The starting design is a 74-residue minibinder that lays two of its helices against a largely helical face of a hemerythrin-like domain-containing protein from Ignavibacteriota.

Target sequence: MQFLEWNDTYNIGVKEIDNQHRGLFDIISKLFTSRMVEPDGKYFFLTLNKFAEYAQVHFSTEERYMQEAQYPKFEEHQREHNLFIAQVLQYVREVQNKKPDIENKTLVFLKEWYLAHILGTDRDLEIFFKTKGFK

Starting design: MSSFFDFDEDLLLYILAPLILFGSSGSPRGFRAFIAKFYELLPRILGSSSSDVREFVDELFDEAIDEALRRARR

Predicted complex (target, then binder):
């Protein structure tokens, strides 16, 4: 199973956010290849924890930009962030507990999340930030 | 001890990493509550079997997950 190929059209036009979207992309890509590099699962678990930490920093950054711009869908967007935090925490626990087939399920979840949230919901931010002149 | 973790530095790291990641994600008040709970439970960990440590870690995950879900419902 392969993650995605990077495409510059994934950028939304705000530099700090775009850098973090690329950072998340790079960490998930490492998770997809980690099982070929180190099969006993320790590297996958540590990389997943690094992903979770970076995602929280990124959500905090996005929420700051949304508040500064008075984004009308801020609460809906923040709700998606909090739901994702709960979901990723459950995957981290299950990976730590070595649940059967959990690494594959985690990779599917992260890919679907990246498509739906980073490449989907965050497009509403792109549209709104352009009307406000954010870069 | 599990084949994935030892009771040494790796186990302590895996306990502390969830506390830092999950407790701080909420708020300064949520972080302080997590730290207070950690200090309350720490003596049990230091005198404990591996099953007690696993149970403690599960309780920390339950608390963090419940907090994130509460925020998602506001």
């Amino acid at each position: 199973m392969q993650f995605l190929e990077w495409n510059d059209t994934y950028n939304i036009g705000v530099k700090e956010i775009d850098n973090q979207h690329r950072g998340l992309f790079d960490i998930i890509s490492k998770l997809f290849t980690s099982r070929m590099v180190e099969p006993d699962g320790k590297y996958f678990f540590l990389t997943l924890n690094k992903f979770a930490e970076y995602a929280q920093v990124h959500f905090s950054t996005e929420e700051r930009y949304m508040q500064e711009a008075q984004y009308p869908k801020f609460e809906e967007h923040q709700r998606e962030h909090n739901l994702f935090i709960a979901q990723v925490l459950q995957y981290v626990r299950e990976v730590q507990n070595k649940k059967p087939d959990i690494e594959n399920k985690t990779l599917v979840f992260l890919k679907e999340w990246y498509l739906a949230h980073i490449l989907g919901t965050d497009r509403d931010l792109e549209i709104f930030f352009k009307t406000k002149g954010f870069k | 001890m599990s084949s994935f973790f030892d009771f040494d530095e790796d186990l302590l790291l895996y306990i502390l990493a969830p506390l830092i990641l999950f407790g701080s994600s909420g708020s300064p008040r949520g972080f302080r509550a997590f730290i207070a709970k950690f200090y309350e439970l720490l003596p049990r960990i230091l005198g404990s079997s591996s099953s007690d440590v696993r149970e403690f870690v599960d309780e920390l995950f339950d608390e963090a997950i419940d907090e994130a879900l509460r925020r998602a419902r506001r």

Binder helix 3 follows the target from N82 to R93, setting F61, I65 and A68 against it and pairing D62 with R93. Helix 1 reaches target K42, F45, L46, E53 and Q56, while the binder's N-terminal loop meets G41, Q96 and K98. All structures and binding effects here are computed, and none has been tested experimentally.

## Round 1: positions 5 and 71

With the starting design as the incumbent, F5->L/R71->I lowers predicted affinity. Binder F5 rests on target Q96, and binder R71 on target N82. The changes put aliphatic groups where polar amides were the partners, but the variant cannot be placed reliably, so its contacts are unknown.

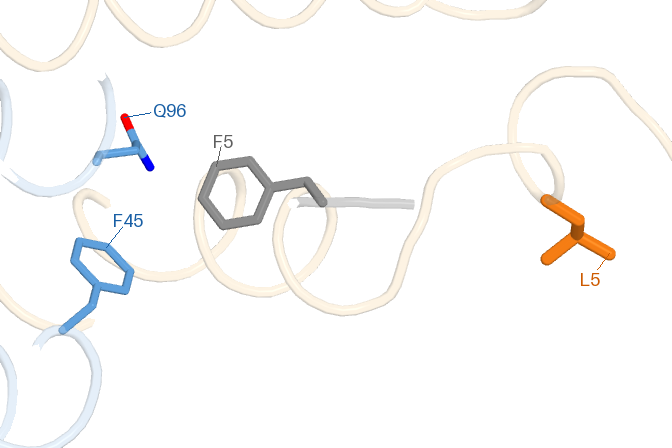
F5->L on the earlier pose, with the old side chain gray, the new one orange, and target F45 and Q96 blue. Dashes in these pictures mark polar contacts in a single prediction; the description keeps to bonds found in a majority of the models.

## Round 2: positions 25 and 72

Against the incumbent, S25->D/A72->S is predicted to make a poorer binder. Binder S25 only grazes target Q56, while A72 sits against target N82 and L83. A hydroxyl may suit that leucine less than a methyl does, though the variant's placement is too uncertain to tell.

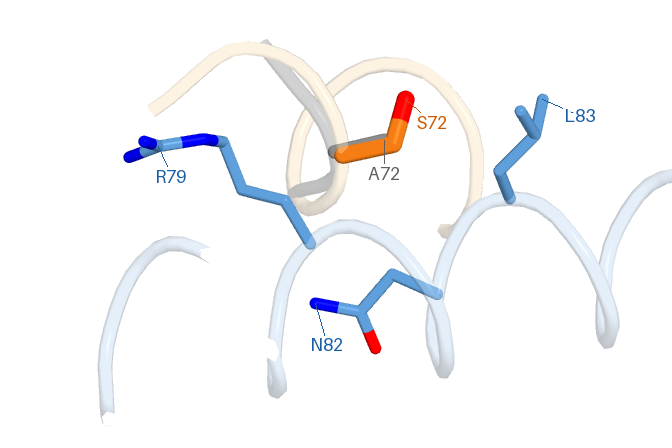
A72->S beside target R79, N82 and L83.

## Round 3: positions 10 and 71

The D10->W/R71->N variant performs far worse than the incumbent in the prediction. Tryptophan cannot keep the salt bridge from binder D10 to target K42, and asparagine has less reach toward target N82. No dependable pose emerges to show which matters.

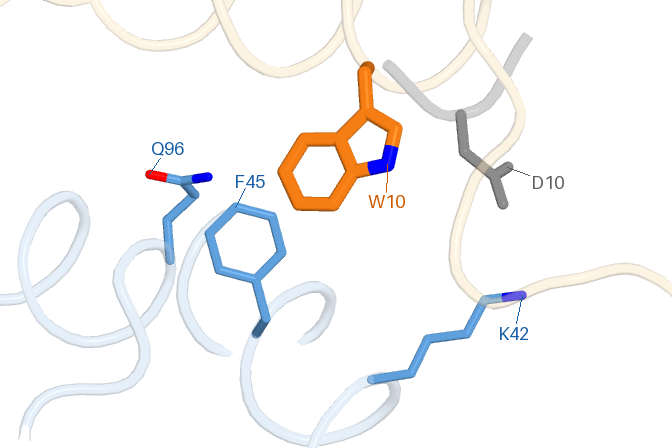
D10->W with target K42, F45 and Q96.

## Round 4: positions 10 and 22

Relative to the incumbent, D10->N/F22->H sharply lowers expected affinity. Asparagine keeps the size of D10 but drops the charge that pairs with target K42, while histidine makes a ring that brushes target Q56 more polar. The binding mode is unresolved, but two poor results without D10 suggest its charge helps the starting pose.

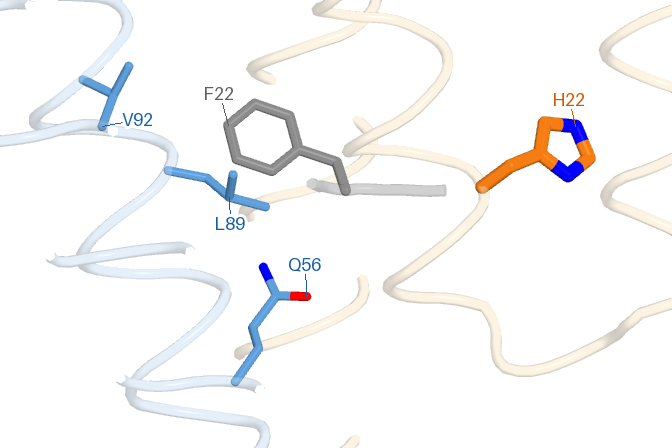
F22->H on the earlier pose, with target Q56, L89 and V92.

## Round 5: positions 3 and 65

S3->T/I65->M is predicted to leave the design a much poorer binder than the incumbent. Binder S3 hydrogen-bonds to target K98, and I65 lies on target L89 and Q90. Threonine retains a hydroxyl, whereas methionine trades a compact branched shape for flexibility. That could loosen the fit, but there is no reliable complex to check.

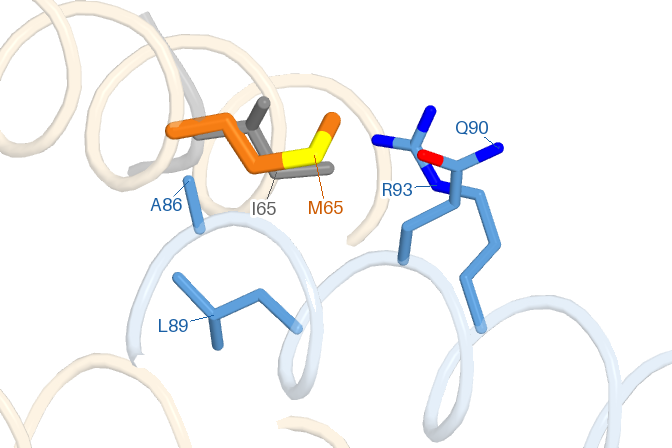
I65->M among target A86, L89, Q90 and R93.

## Round 6: positions 14 and 65

As modelled, Y14->Q/I65->T fares far worse than the incumbent. It removes the ring covering target F45 and L46 and shrinks the side chain on target L89 and Q90. Polar replacements plausibly suit these largely hydrophobic patches poorly, although their new contacts cannot be assigned.

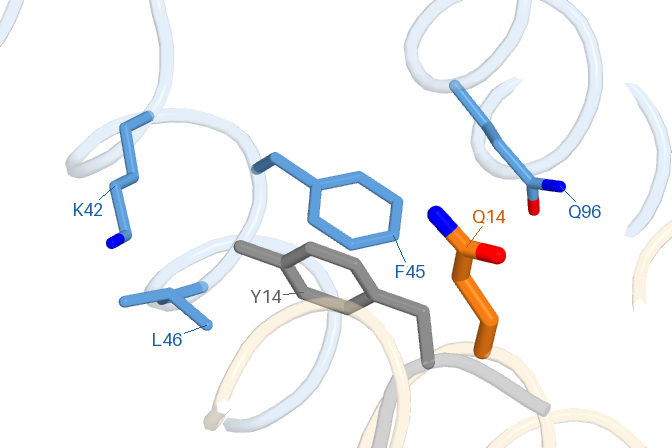
Y14->Q near target K42, F45, L46 and Q96.

## Round 7: positions 61 and 72

With the incumbent as the baseline, F61->Y/A72->H greatly reduces computed affinity. Binder F61 lies against target V92 and R93, and A72 against target N82 and L83. Both changes add bulk and polarity at existing contacts, so crowding is possible, but the variant has no settled pose.

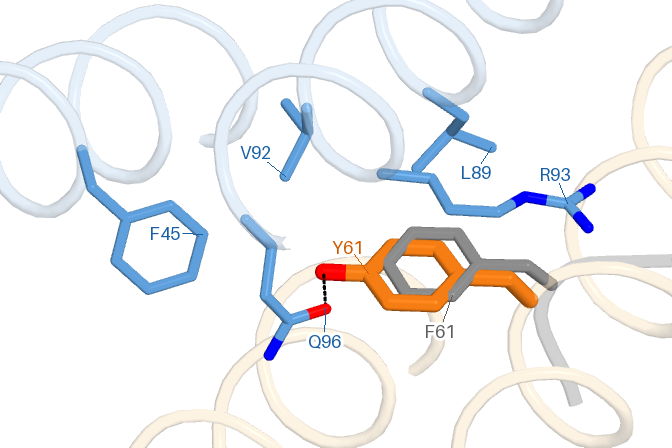
F61->Y with target F45, L89, V92, R93 and Q96.

## Round 8: positions 54 and 71

Against the incumbent, R54->L/R71->H is expected to give a much weaker binder. Binder R54 only skims target N97, while R71 leans on target N82. The new geometry is uncertain. Isoleucine, asparagine and histidine at 71 have all accompanied losses, hinting that arginine is useful there, though each came with another change.

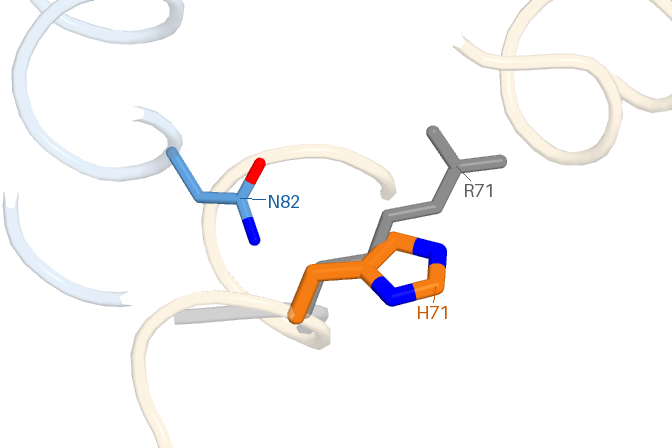
R71->H next to target N82.

## Round 9: positions 4 and 65

The F4->E/I65->L variant is predicted to perform far below the incumbent. A carboxylate replaces the ring touching target G41 and K98, and the side chain on target L89 and Q90 branches differently. Without a trustworthy pose, the loss of the ring cannot be separated from a shape preference at 65.

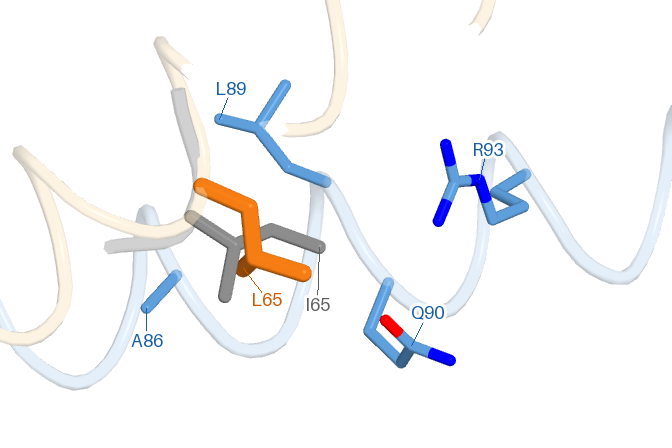
I65->L alongside target A86, L89, Q90 and R93.

## Round 10: positions 3 and 61

S3->F/F61->I takes predicted affinity far below baseline, leaving the starting design as the incumbent. It removes the hydroxyl from the residue that bonds to target K98, and the broad ring from target V92 and R93. Either could be costly, and the modelled arrangement is too doubtful to decide.

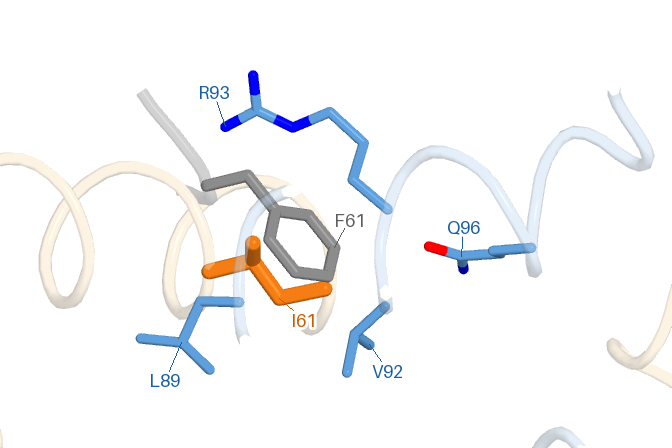
F61->I with target L89, V92, R93 and Q96.

## Round 11: positions 14 and 18

Against the incumbent, Y14->F/P18->F is predicted to make a far better binder, and both changes are carried forward. Neither new phenylalanine touches the target steadily, although Y14 covered target F45 and L46. Instead the pose shifts: binder E9 and L13 now meet F45, and binder L12 meets L46. Binder F4 leaves target K98, and L21 leaves target E53.

Proline lacks the backbone NH needed for a helical hydrogen bond, so replacing P18, itself without a steady contact, may let helix 1 settle differently. Losing the tyrosine hydroxyl could also contribute, and the pair shares the credit.

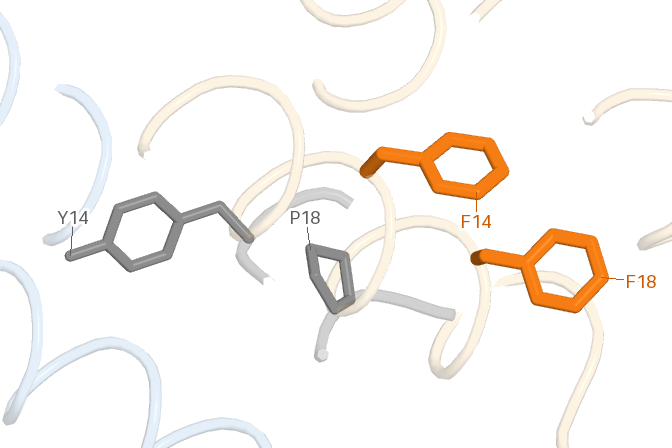
Y14->F/P18->F with the earlier binder laid onto the variant's pose and no target residue near enough to draw.

## Round 12: positions 21 and 68

In the prediction, L21->Y/A68->L performs far worse than the new incumbent. Binder L68 keeps alanine's contacts with target I85 and A86 and adds N82, but binder R71 and A72 lose N82, and L19 loses target Q56. The larger side chain may displace its neighbours. Position 21 has no steady contact before or after, so its role is unexplained.

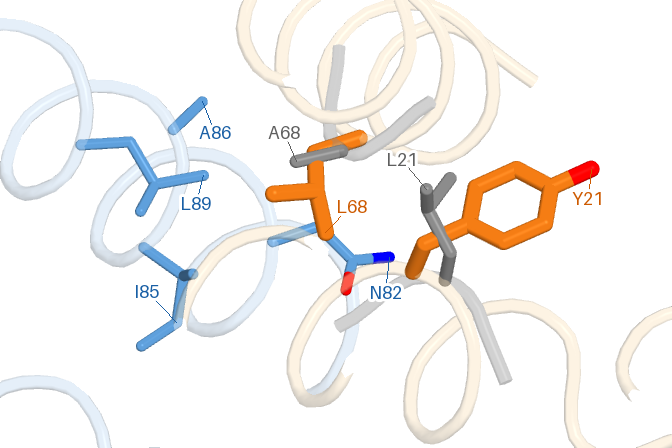
L21->Y/A68->L with target N82, I85, A86 and L89.

## Round 13: positions 5 and 12

With the incumbent as the baseline, F5->T/L12->E raises predicted affinity, and both changes are kept. Binder E12 retains leucine's contact with target L46, extends to N49 and K50, and forms a salt bridge with K50, despite the like charge of target E53 nearby. Glutamate seems suited to this boundary, offering methylenes to the leucine and a carboxylate to the lysine.

Position 5 still only grazes target K42, but binder F4 now settles on target K42, Y43 and L46, so the loop may contribute too. The gain survives the loss of contacts from binder I20, I65 and A72 to target I85, Q90 and L83, respectively.

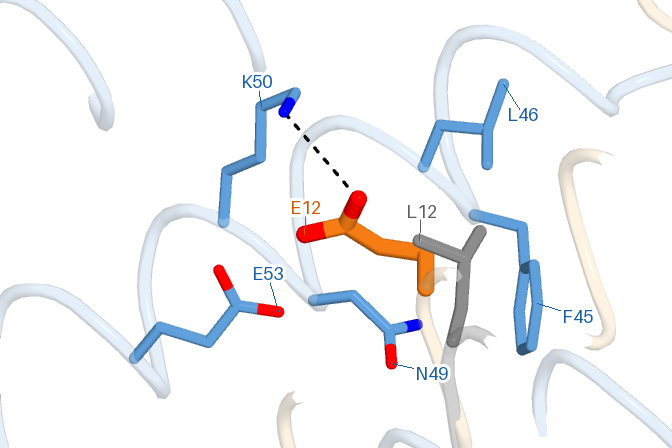
L12->E among target F45, L46, N49, K50 and E53.

## Round 14: positions 5 and 11

T5->I/L11->I is predicted to leave binding about unchanged, and the incumbent stays. Binder I5 presses on target K42, which threonine only brushed, but F4 loses target K42, Y43 and L46. These effects may cancel. Neither residue at 11 engages the target consistently.

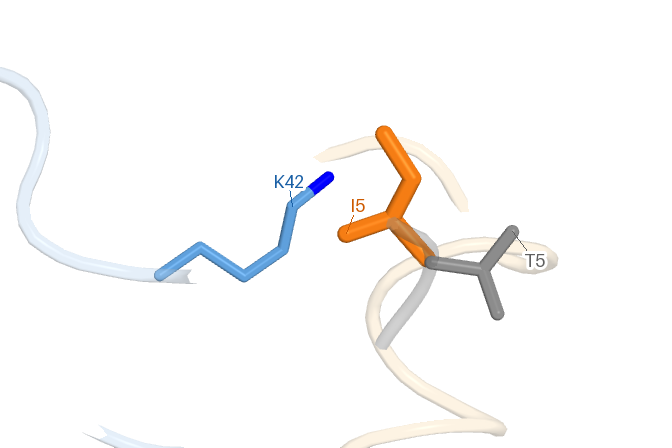
T5->I beside target K42.

## Round 15: positions 21 and 24

As modelled, the L21->Y/S24->R variant does far worse than the incumbent. Unlike S24, binder R24 engages the target, hydrogen-bonding to Q56 and N82 and forming a salt bridge with E63. Binder I20 and A72 also regain target I85 and L83, while Y21 makes no lasting contact. Binder F4 loses its patch, but that was tolerated in round 14, so the contacts do not explain so large a drop.

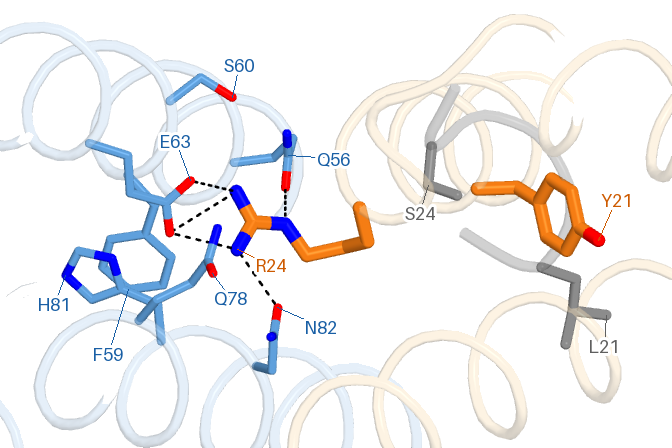
L21->Y/S24->R with the earlier binder laid onto the variant's pose, near target residues including Q56, E63 and N82.

## Round 16: positions 3 and 68

Relative to the incumbent, S3->E/A68->L lowers computed affinity. Position 3 gives up a glancing contact with target E38, perhaps through charge repulsion, and L68 spreads from target A86 onto N82 and I85. Binder F4 trades target Y43 for F45, and new hydrogen bonds link E9 to target Q96 and the A72 backbone to target R79. These apparently fail to offset losing the salt bridge from binder D6 to target K42 and the contact of D8 with target L46.

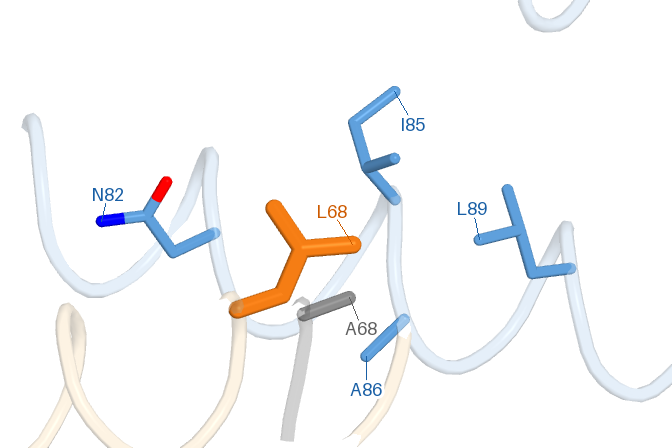
A68->L against target N82, I85, A86 and L89.

## Round 17: positions 21 and 62

Against the incumbent, L21->Y/D62->L is predicted to give a far poorer binder. Leucine touches target R93 but cannot replace the salt bridge from D62, and Y21 again has no steady partner. Binder I65 and A72 recover target Q90 and L83, but D6 loses its bridge to target K42, E9 its packing there, and D8 its contact with target L46. Lost charge pairing is a plausible cause, though tyrosine may share the blame.

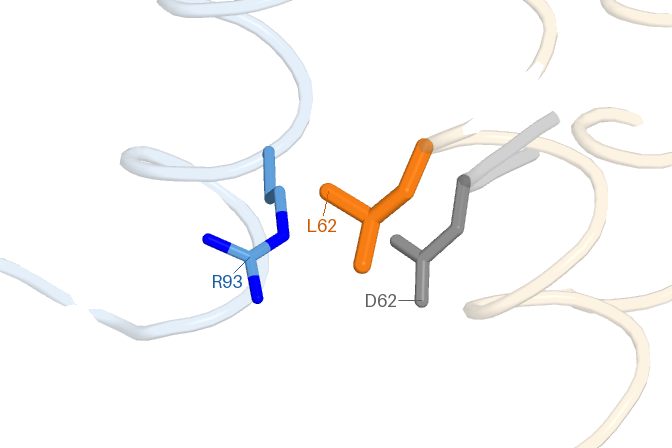
D62->L beside target R93.

## The resulting design

The best design overall comes from round 13. It carries F5->T/L12->E/Y14->F/P18->F and is predicted to bind far better than the start.

Final design: MSSFTDFDEDLELFILAFLILFGSSGSPRGFRAFIAKFYELLPRILGSSSSDVREFVDELFDEAIDEALRRARR

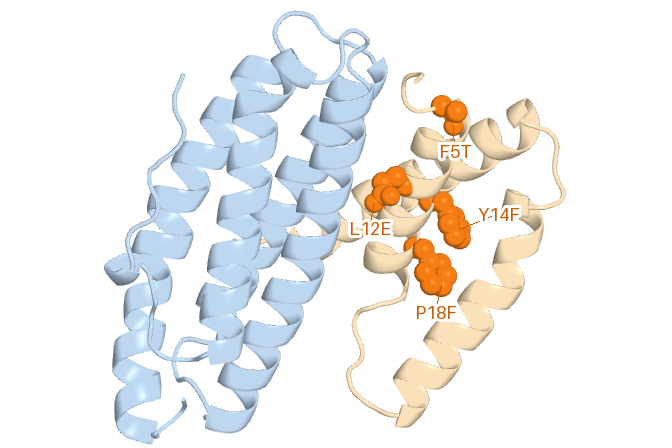
The final complex, with the target pale blue, the binder pale orange and the side chains that differ from the start as orange spheres.

The predictions favor a hydrophobic centre flanked by acidic residues. Binder L16, I20, F61 and I65 gather around target L89, with L16 and F61 also covering V92, while binder I15 and L19 lie along target E53. Carboxylates meet the target's basic residues: D6 and E9 pair with K42, E12 with K50, and D58 and D62 with R93. At one end, aromatic binder F4 covers target K42, Y43 and L46. At the other, small A68 fits against target A86, and R71 and A72 meet target N82. Phenylalanines at binder 14 and 18 are favored as a pair, probably for their effect on how helix 1 sits.

The cautions are less certain, because every change came with a partner and positions 61, 65, 71 and 72 were varied only before the pose shifted. The predictions favor keeping those four and the acid at 62, and avoiding leucine at 68. They also favor avoiding tyrosine at 21, which accompanies a large loss each time it appears, even without steadily touching the target.